# Substitutions in a minibinder against a Vallitalea head decoration protein

## The starting design

The starting design was a 64-residue minibinder, two helices joined by a loop, lying across strands and loops of a head decoration protein from Vallitalea.

Target: MINLHNTIGEFVPDKLIADTQIPIRLEGIVLEKGQSVLKRGTLLGRKESDGLYKIVNKASSDGSQKPICVLTDDVDTGDDSAVKDVRTTAYLSGVFNQNALIIEGNGEPVDFKEELRDRSIYLENTK

Starting binder: QYLSEEERRQIRQARIQIADKQQRNISLIQMLENGEDDEEFLMEEYQRNLGRIRQFLRFIRERQ

Here is the predicted structure of the unmutated complex.
Amino acid sequence: MINLHNTIGEFVPDKLIADTQIPIRLEGIVLEKGQSVLKRGTLLGRKESDGLYKIVNKASSDGSQKPICVLTDDVDTGDDSAVKDVRTTAYLSGVFNQNALIIEGNGEPVDFKEELRDRSIYLENTK
Amino acid sequence: QYLSEEERRQIRQARIQIADKQQRNISLIQMLENGEDDEEFLMEEYQRNLGRIRQFLRFIRERQ
């Protein structure tokens, strides 16, 4: 799914990528089903048990509480009735606008600034 | 035409996204050549990025 059909955002570029001086690294990943629509810019962590990716939530204890990449595109992972995990891509590196990143639960993406820096994911504060 | 500061920022973001999609497509071709993922998935992503590039180029052109 691409964001180009959203009436507010389809004709205006988003601000997720702050600059391109650091090369992106792209990886194919599998999102766990049943997380509804995950938006481009969602911070993702990987479950230790099966390697599936979930939106970061600080309260999680399955490994996905630690961000390791940034979702490249909007993906519909379905609701409680979903039967299939979803293949997509994620950014493993780059410079991102912290205001365009997304986590679930309490906290803010900037709370992970040091962890993300260790993975060559850098946060900028741009409007 | 005279551009506002917001329009200049939007054009900059469009150029950033074009560069991003070009780089993503280089990575996708490498994955395809190396057999690193499902071929149909990689080809669909590649084509989607070409479409996005055309849309951002159009966005820039309409504002110049």

The first helix ran from the target's Val12 to Glu27. Near its middle, binder Asp20 and Arg24 hydrogen-bonded to target Tyr91, and Arg24 formed a salt bridge with target Asp73. On the second helix, Phe41 covered the target strand from Arg87 to Thr89, while Phe56 and Phe59 met target Pro13.

All structures and changes in binding described here were computed, with nothing measured at the bench. Each round's substitutions were made in the template, the best design up to that point, and judged against it.

## Round 1: Ile16Met/Arg24Thr

Ile16Met/Arg24Thr was strongly disfavored by the calculation. Arg24 had lain along target Ile24, Leu26, Thr72 and Tyr91 while making its salt bridge and hydrogen bond; the short threonine reached only Leu26. Met16 traded target Ile17 for Ala18 and Thr20. Losing the arginine was the likelier cause, though neither substitution was tried alone.

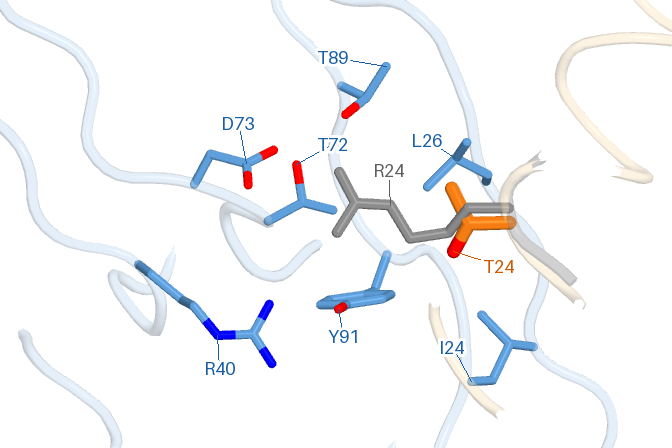
Arg24Thr near target Leu26, Asp73 and Tyr91, with the old side chain gray, the new one orange and target residues blue. Only one of the repeated predictions is pictured each time, with dashes for its possible hydrogen bonds; the text follows the consensus of the predictions, so the two can differ.

## Round 2: Glu45Lys/Gln55Glu

The predicted effect of Glu45Lys/Gln55Glu was strongly negative. On the second helix, Lys45 turned a like-charge encounter with target Asp73 into a salt bridge, and Glu55 brought a carboxylate to the edge of target Phe11. Binder Met31 lost target Glu27. A charge beside a hydrophobic ring may have been costly; the new salt bridge did not rescue the pair.

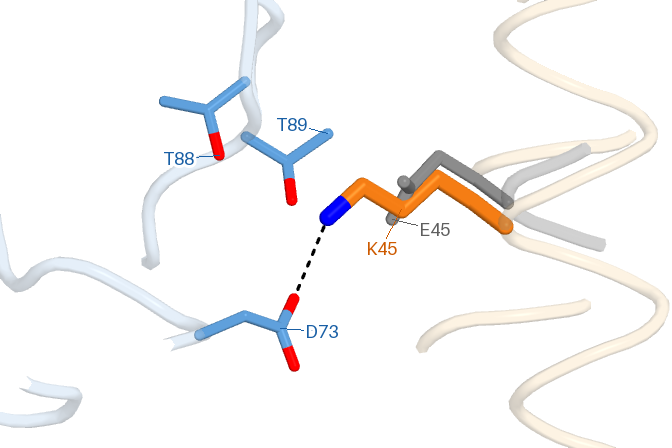
Glu45Lys with target Asp73, Thr88 and Thr89.

## Round 3: Glu45Asp

Glu45Asp underperformed the template in silico. The shorter acid remained near target Asp73, and binder Gln10 lost its contact with target Val12. Aspartate's weaker helix propensity may have mattered, since the local contacts offered little explanation.

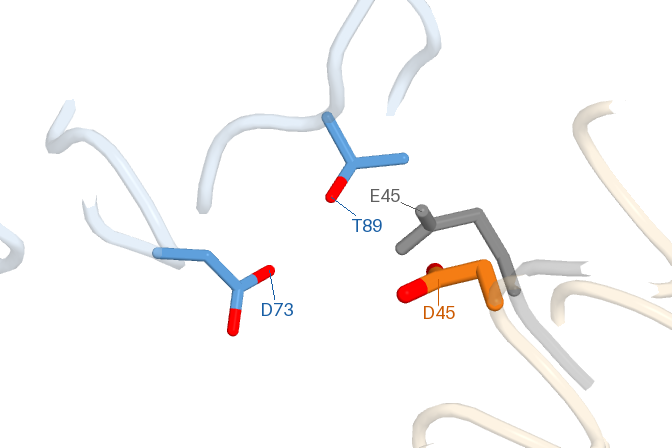
Glu45Asp beside target Asp73 and Thr89.

## Round 4: Asp38Glu

Asp38Glu made no appreciable difference to the prediction. The longer loop residue reached target Arg87, but its neighbor Asp37 stopped resting against that arginine, suggesting that one contact simply replaced another. The template was unchanged.

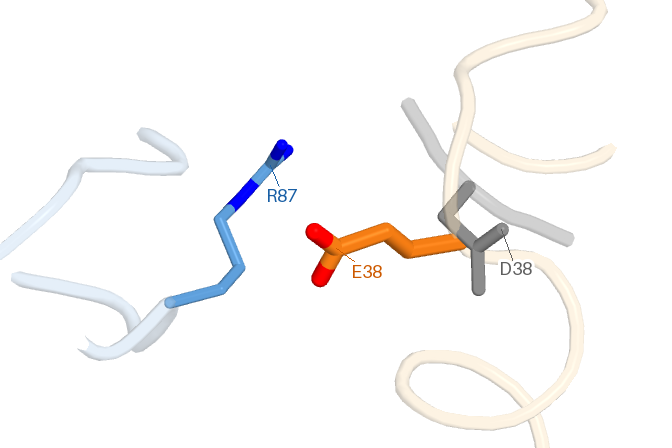
Asp38Glu near target Arg87.

## Round 5: Asp20Glu

The calculation favored Asp20Glu, which became the template. Glutamate kept the hydrogen bond to target Tyr91 and the contact with Ile17, and also reached target Ile24. Nearby, binder Ala19 and Gln23 settled against target Thr20, with Gln23 hydrogen-bonding to its backbone. The extra methylene probably fitted the hydrophobic surroundings better while keeping the carboxylate within reach of the tyrosine hydroxyl.

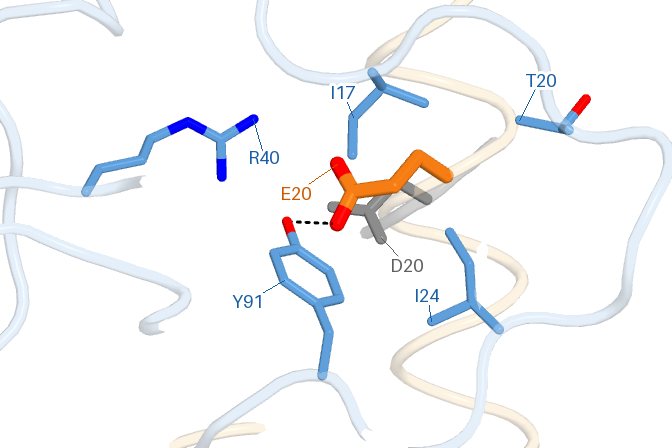
Asp20Glu among target Ile17, Thr20, Ile24 and Tyr91.

## Round 6: Glu20Asp/Phe59Pro

Glu20Asp/Phe59Pro fell far short of the template in silico. Asp20 kept the Tyr91 hydrogen bond and paired with target Arg40, but sat close to the like-charged Asp14. Pro59 made no lasting contact, and target Pro13 lost both binder phenylalanines. Undoing the previous gain presumably cost something, and proline, which cannot donate a backbone hydrogen bond, may have disturbed the end of the second helix.

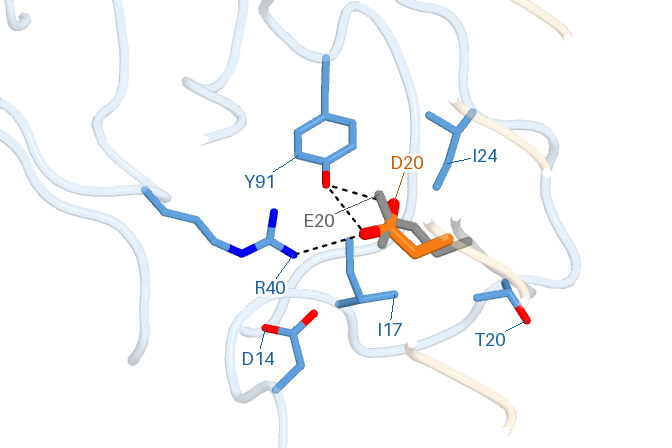
Glu20Asp with target Asp14, Arg40 and Tyr91.

## Round 7: Arg48Glu

For Arg48Glu, the predicted effect was large and negative. Neither side chain at this second-helix position touched the target consistently, yet binder Met31 lost target Leu26 and Glu27, and Gln23 no longer rested on Thr20. Charge reversal might have acted at a distance or within the binder; direct contacts did not explain the result.

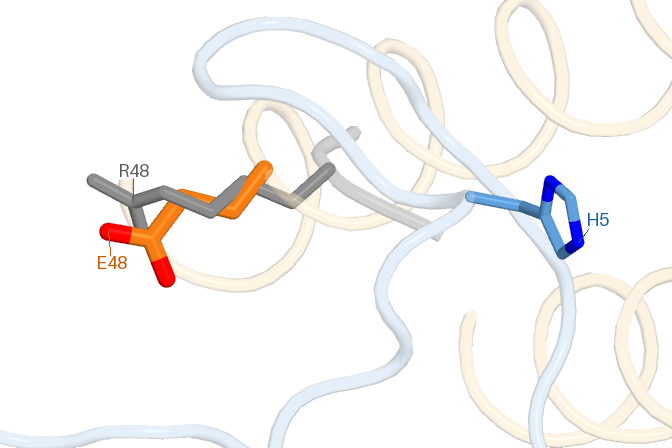
Arg48Glu and target His5.

## Round 8: Glu20Trp

Glu20Trp was heavily disfavored. The indole spread over more of the target, adding Thr20, Gly94 and Phe96 and hydrogen-bonding to the backbone of Asp19. However, the bond from position 20 to Tyr91 disappeared, as did the one from binder Gln23 to the Thr20 backbone. Broader contact apparently could not replace those polar links.

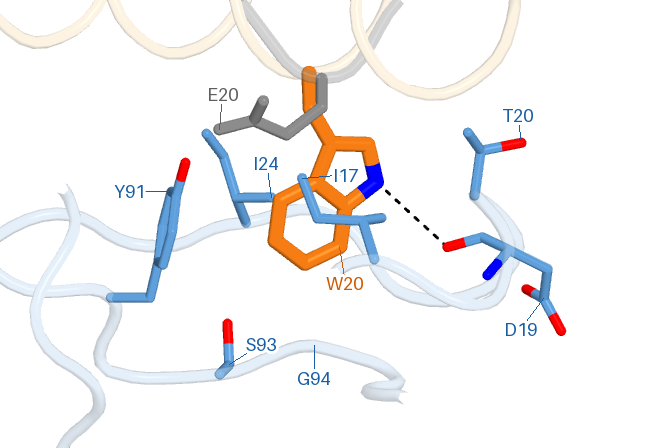
Glu20Trp among target Ile17, Asp19, Tyr91 and Gly94.

## Round 9: Ile16Val/Glu45His

In silico, Ile16Val/Glu45His underperformed. Val16 still touched target Ile17, and His45 stayed against target Thr89 while removing the like-charge encounter with Asp73. The contacts gave no clear reason for the decline, although both new residues are poorer helix formers than those they replaced.

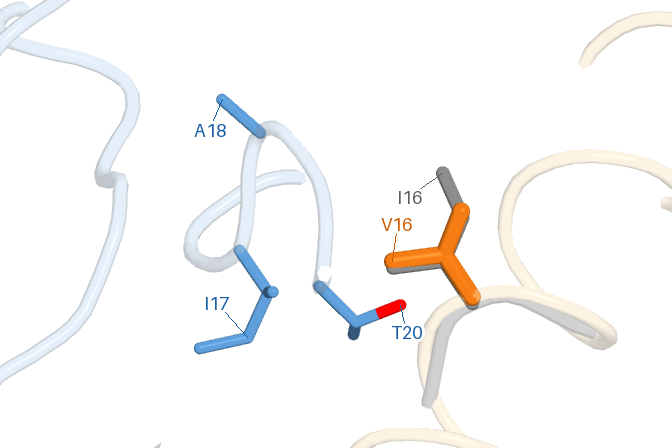
Ile16Val beside target Ile17, Ala18 and Thr20.

## Round 10: Lys21Leu/Arg48Gln

The predicted effect of Lys21Leu/Arg48Gln was neutral, and the template stood. Leu21 removed a positive charge near target Arg40 but found no contact of its own, while Gln48 grazed target Ile2. Binder Gln17 lost a hydrogen bond to target Asp14. Set beside round 7, this suggested that an acid at position 48 was more troublesome than the absence of arginine.

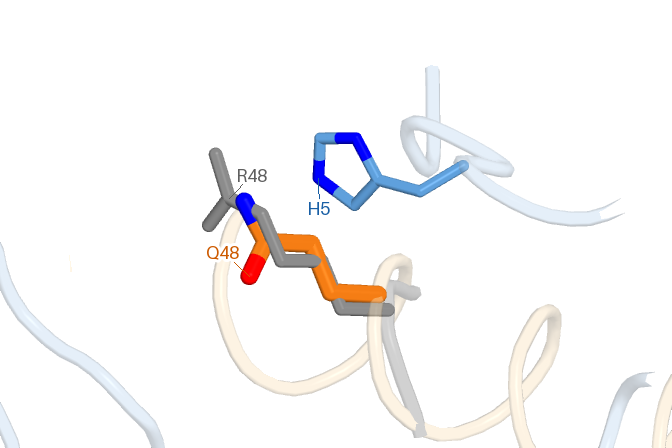
Arg48Gln and target His5.

## Round 11: Ser27Asp/Phe41Trp

Ser27Asp/Phe41Trp was disfavored by a wide margin. Ser27 had nestled against target Arg25 and Leu26, hydrogen-bonding to the Leu26 backbone; aspartate held none of these contacts. Trp41 retained target Arg87 and Thr88 but lost Thr89, and the binder shifted position. Either the missing hydroxyl or the bulkier ring could have unseated it.

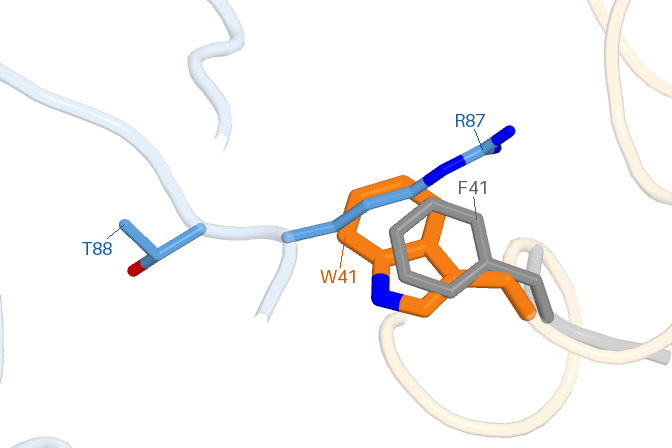
Phe41Trp with target Arg87 and Thr88, the old binder overlaid on the new pose.

## Round 12: Ala14Lys/Glu20Arg

Ala14Lys/Glu20Arg performed far below the template, and the calculation could not place the binder reliably. Ala14 had only brushed target Pro13, whereas Glu20 had been central to the interface. A long cation near target Arg40 was a plausible problem, but there were no dependable new contacts to confirm it.

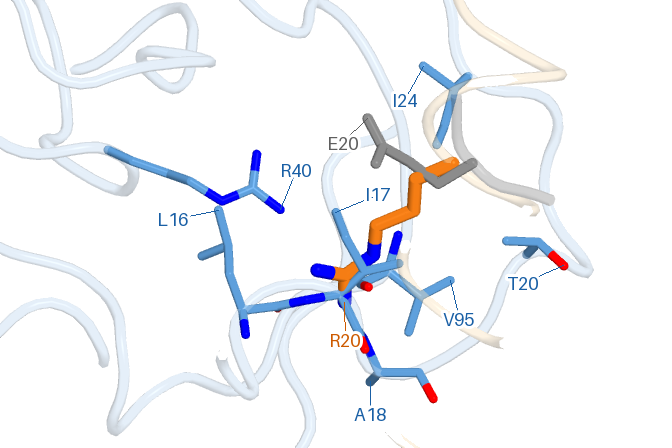
Glu20Arg near target Ile17, Ile24 and Arg40, with the variant superimposed on the template's pose.

## Round 13: Asp37Glu/Phe41Asp

The calculation strongly disfavored Asp37Glu/Phe41Asp. Glu37 preserved the loop's salt bridge with target Arg87. Asp41 gave up the phenylalanine's cover of Arg87, Thr88 and Thr89 and paired with target Lys84 instead. The binder moved, losing first-helix contacts with target Lys15 and Thr20, which suggested that the ring had helped hold it in register.

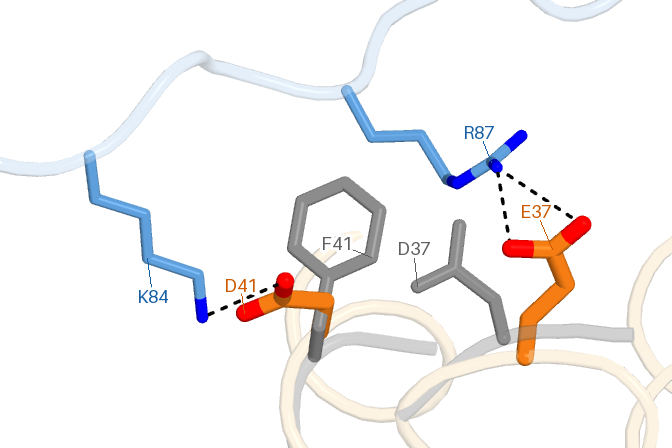
Asp37Glu/Phe41Asp with target Lys84 and Arg87, the old binder overlaid on the new pose.

## Round 14: Glu20Met

Glu20Met had a sharply negative predicted effect. Methionine kept only target Ile24, losing Ile17 and Tyr91 as the binder slid to a different position. Because it resembles glutamate in length, the result pointed to the carboxylate and its hydrogen bond to Tyr91 as the important features.

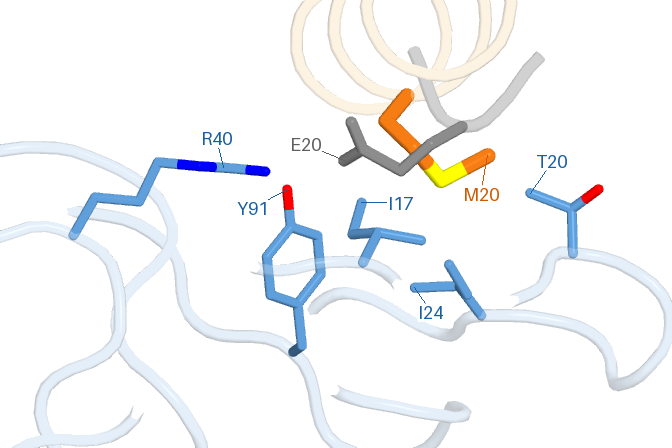
Glu20Met among target Ile17, Ile24 and Tyr91.

## Round 15: Ala19Val/Gln55Met

Ala19Val/Gln55Met outperformed the template in silico and replaced it, with Glu20 retained. Val19 presented a larger nonpolar group to target Thr20, while binder Gln23 ceased to lean on that residue. Where Gln55 had made no lasting contact, methionine lay against target Met1 and Phe11. Both changes plausibly improved hydrophobic packing, and their contributions could not be separated.

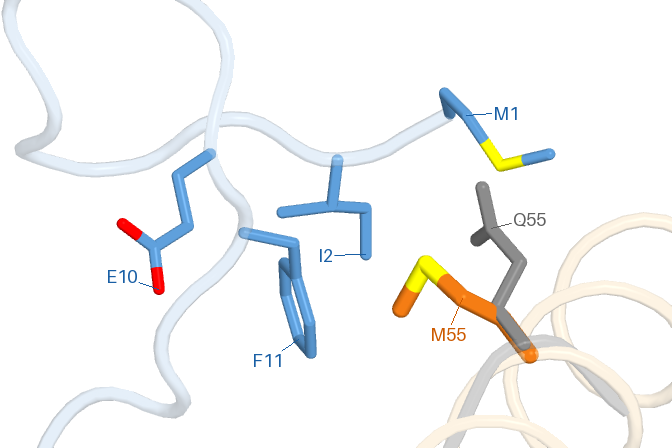
Gln55Met with target Met1, Ile2 and Phe11.

## Round 16: Ser27Leu

Ser27Leu was disfavored by the calculation. Leucine touched target Ile24 as well as Arg25 and Leu26, but could not reproduce serine's hydrogen bond to the Leu26 backbone. Binder Gln23 also lost its bonds to the backbones of target Thr20 and Ile24, and Met31 left Leu26. A small hydroxyl-bearing residue seemed to suit this exposed backbone better.

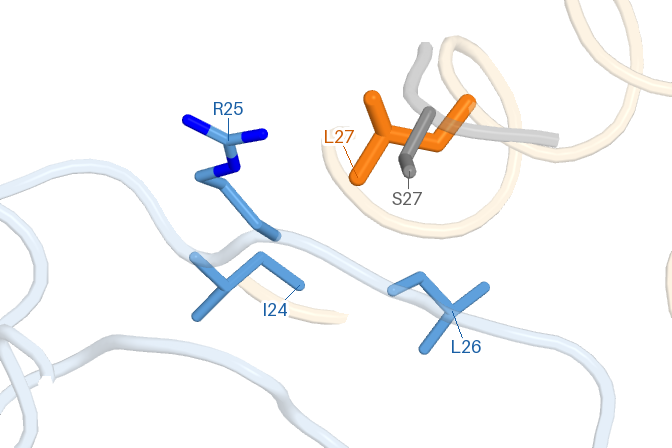
Ser27Leu against target Ile24, Arg25 and Leu26.

## Round 17: Arg9Ile

Arg9Ile left the prediction essentially level and was not carried forward. Early in the first helix, isoleucine removed a like-charge encounter with target Lys15 but only skimmed that residue. Binder Glu20 gained a salt bridge with target Arg40, without evident benefit. The original repulsion was probably mild.

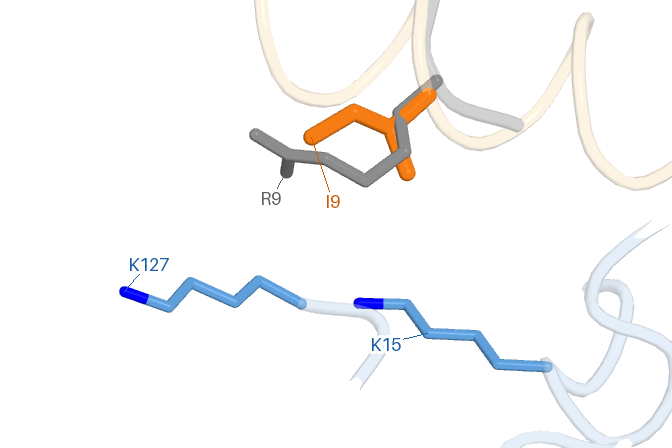
Arg9Ile near target Lys15 and Lys127.

## Round 18: Ala14Pro/Glu20Leu

Ala14Pro/Glu20Leu underperformed severely in silico, with no trustworthy binding arrangement. Proline could have kinked the first helix near target Pro13, and leucine had no polar group to offer target Tyr91. Either might have accounted for the loss.

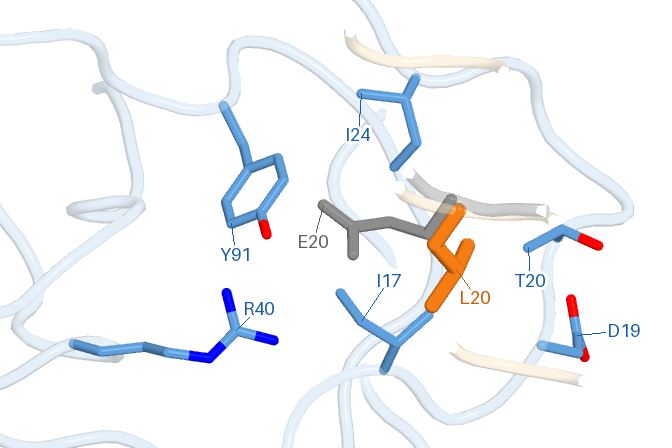
Glu20Leu near target Ile17, Ile24 and Tyr91, with the variant superimposed on the template's pose.

## The final design

The best design came from round 15 and carried Ala19Val/Asp20Glu/Gln55Met. It outperformed the starting design in silico, and its interface was predicted with confidence.

Final binder: QYLSEEERRQIRQARIQIVEKQQRNISLIQMLENGEDDEEFLMEEYQRNLGRIRMFLRFIRERQ

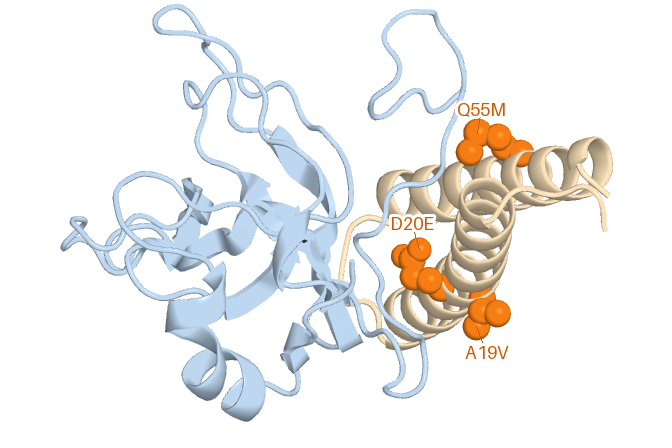
The final complex, with the target pale blue, the binder pale orange and side chains that differ from the start as orange spheres.

## What this target wants from a binder

The predictions favored a polar center with nonpolar packing around it. The best-supported preference was glutamate at binder position 20, lying against target Ile17 and Ile24 and hydrogen-bonding to Tyr91. Aspartate was less favored, and methionine and tryptophan much less. Serine at 27 suited the target's Leu26 backbone, alongside the backbone hydrogen bonds made by binder Gln23.

Evidence from paired substitutions also favored arginine at 24, spanning target Tyr91 and Asp73; phenylalanine at 41, over the strand from Arg87 to Thr89; and valine at 19 together with methionine at 55, against target Thr20 and the Met1 and Phe11 patch respectively. Binder Phe56 and Phe59 completed the modelled cover of target Phe11 and Pro13.

The calculations argued against bulk at 27, aspartate at 45, glutamate at 48 and, less directly, proline in either helix. Variants that relieved like-charge encounters at 9, 21 or 45 brought no predicted gain, and neither did extra contact that came at the expense of the hydrogen bonds to target Tyr91 or the Leu26 backbone.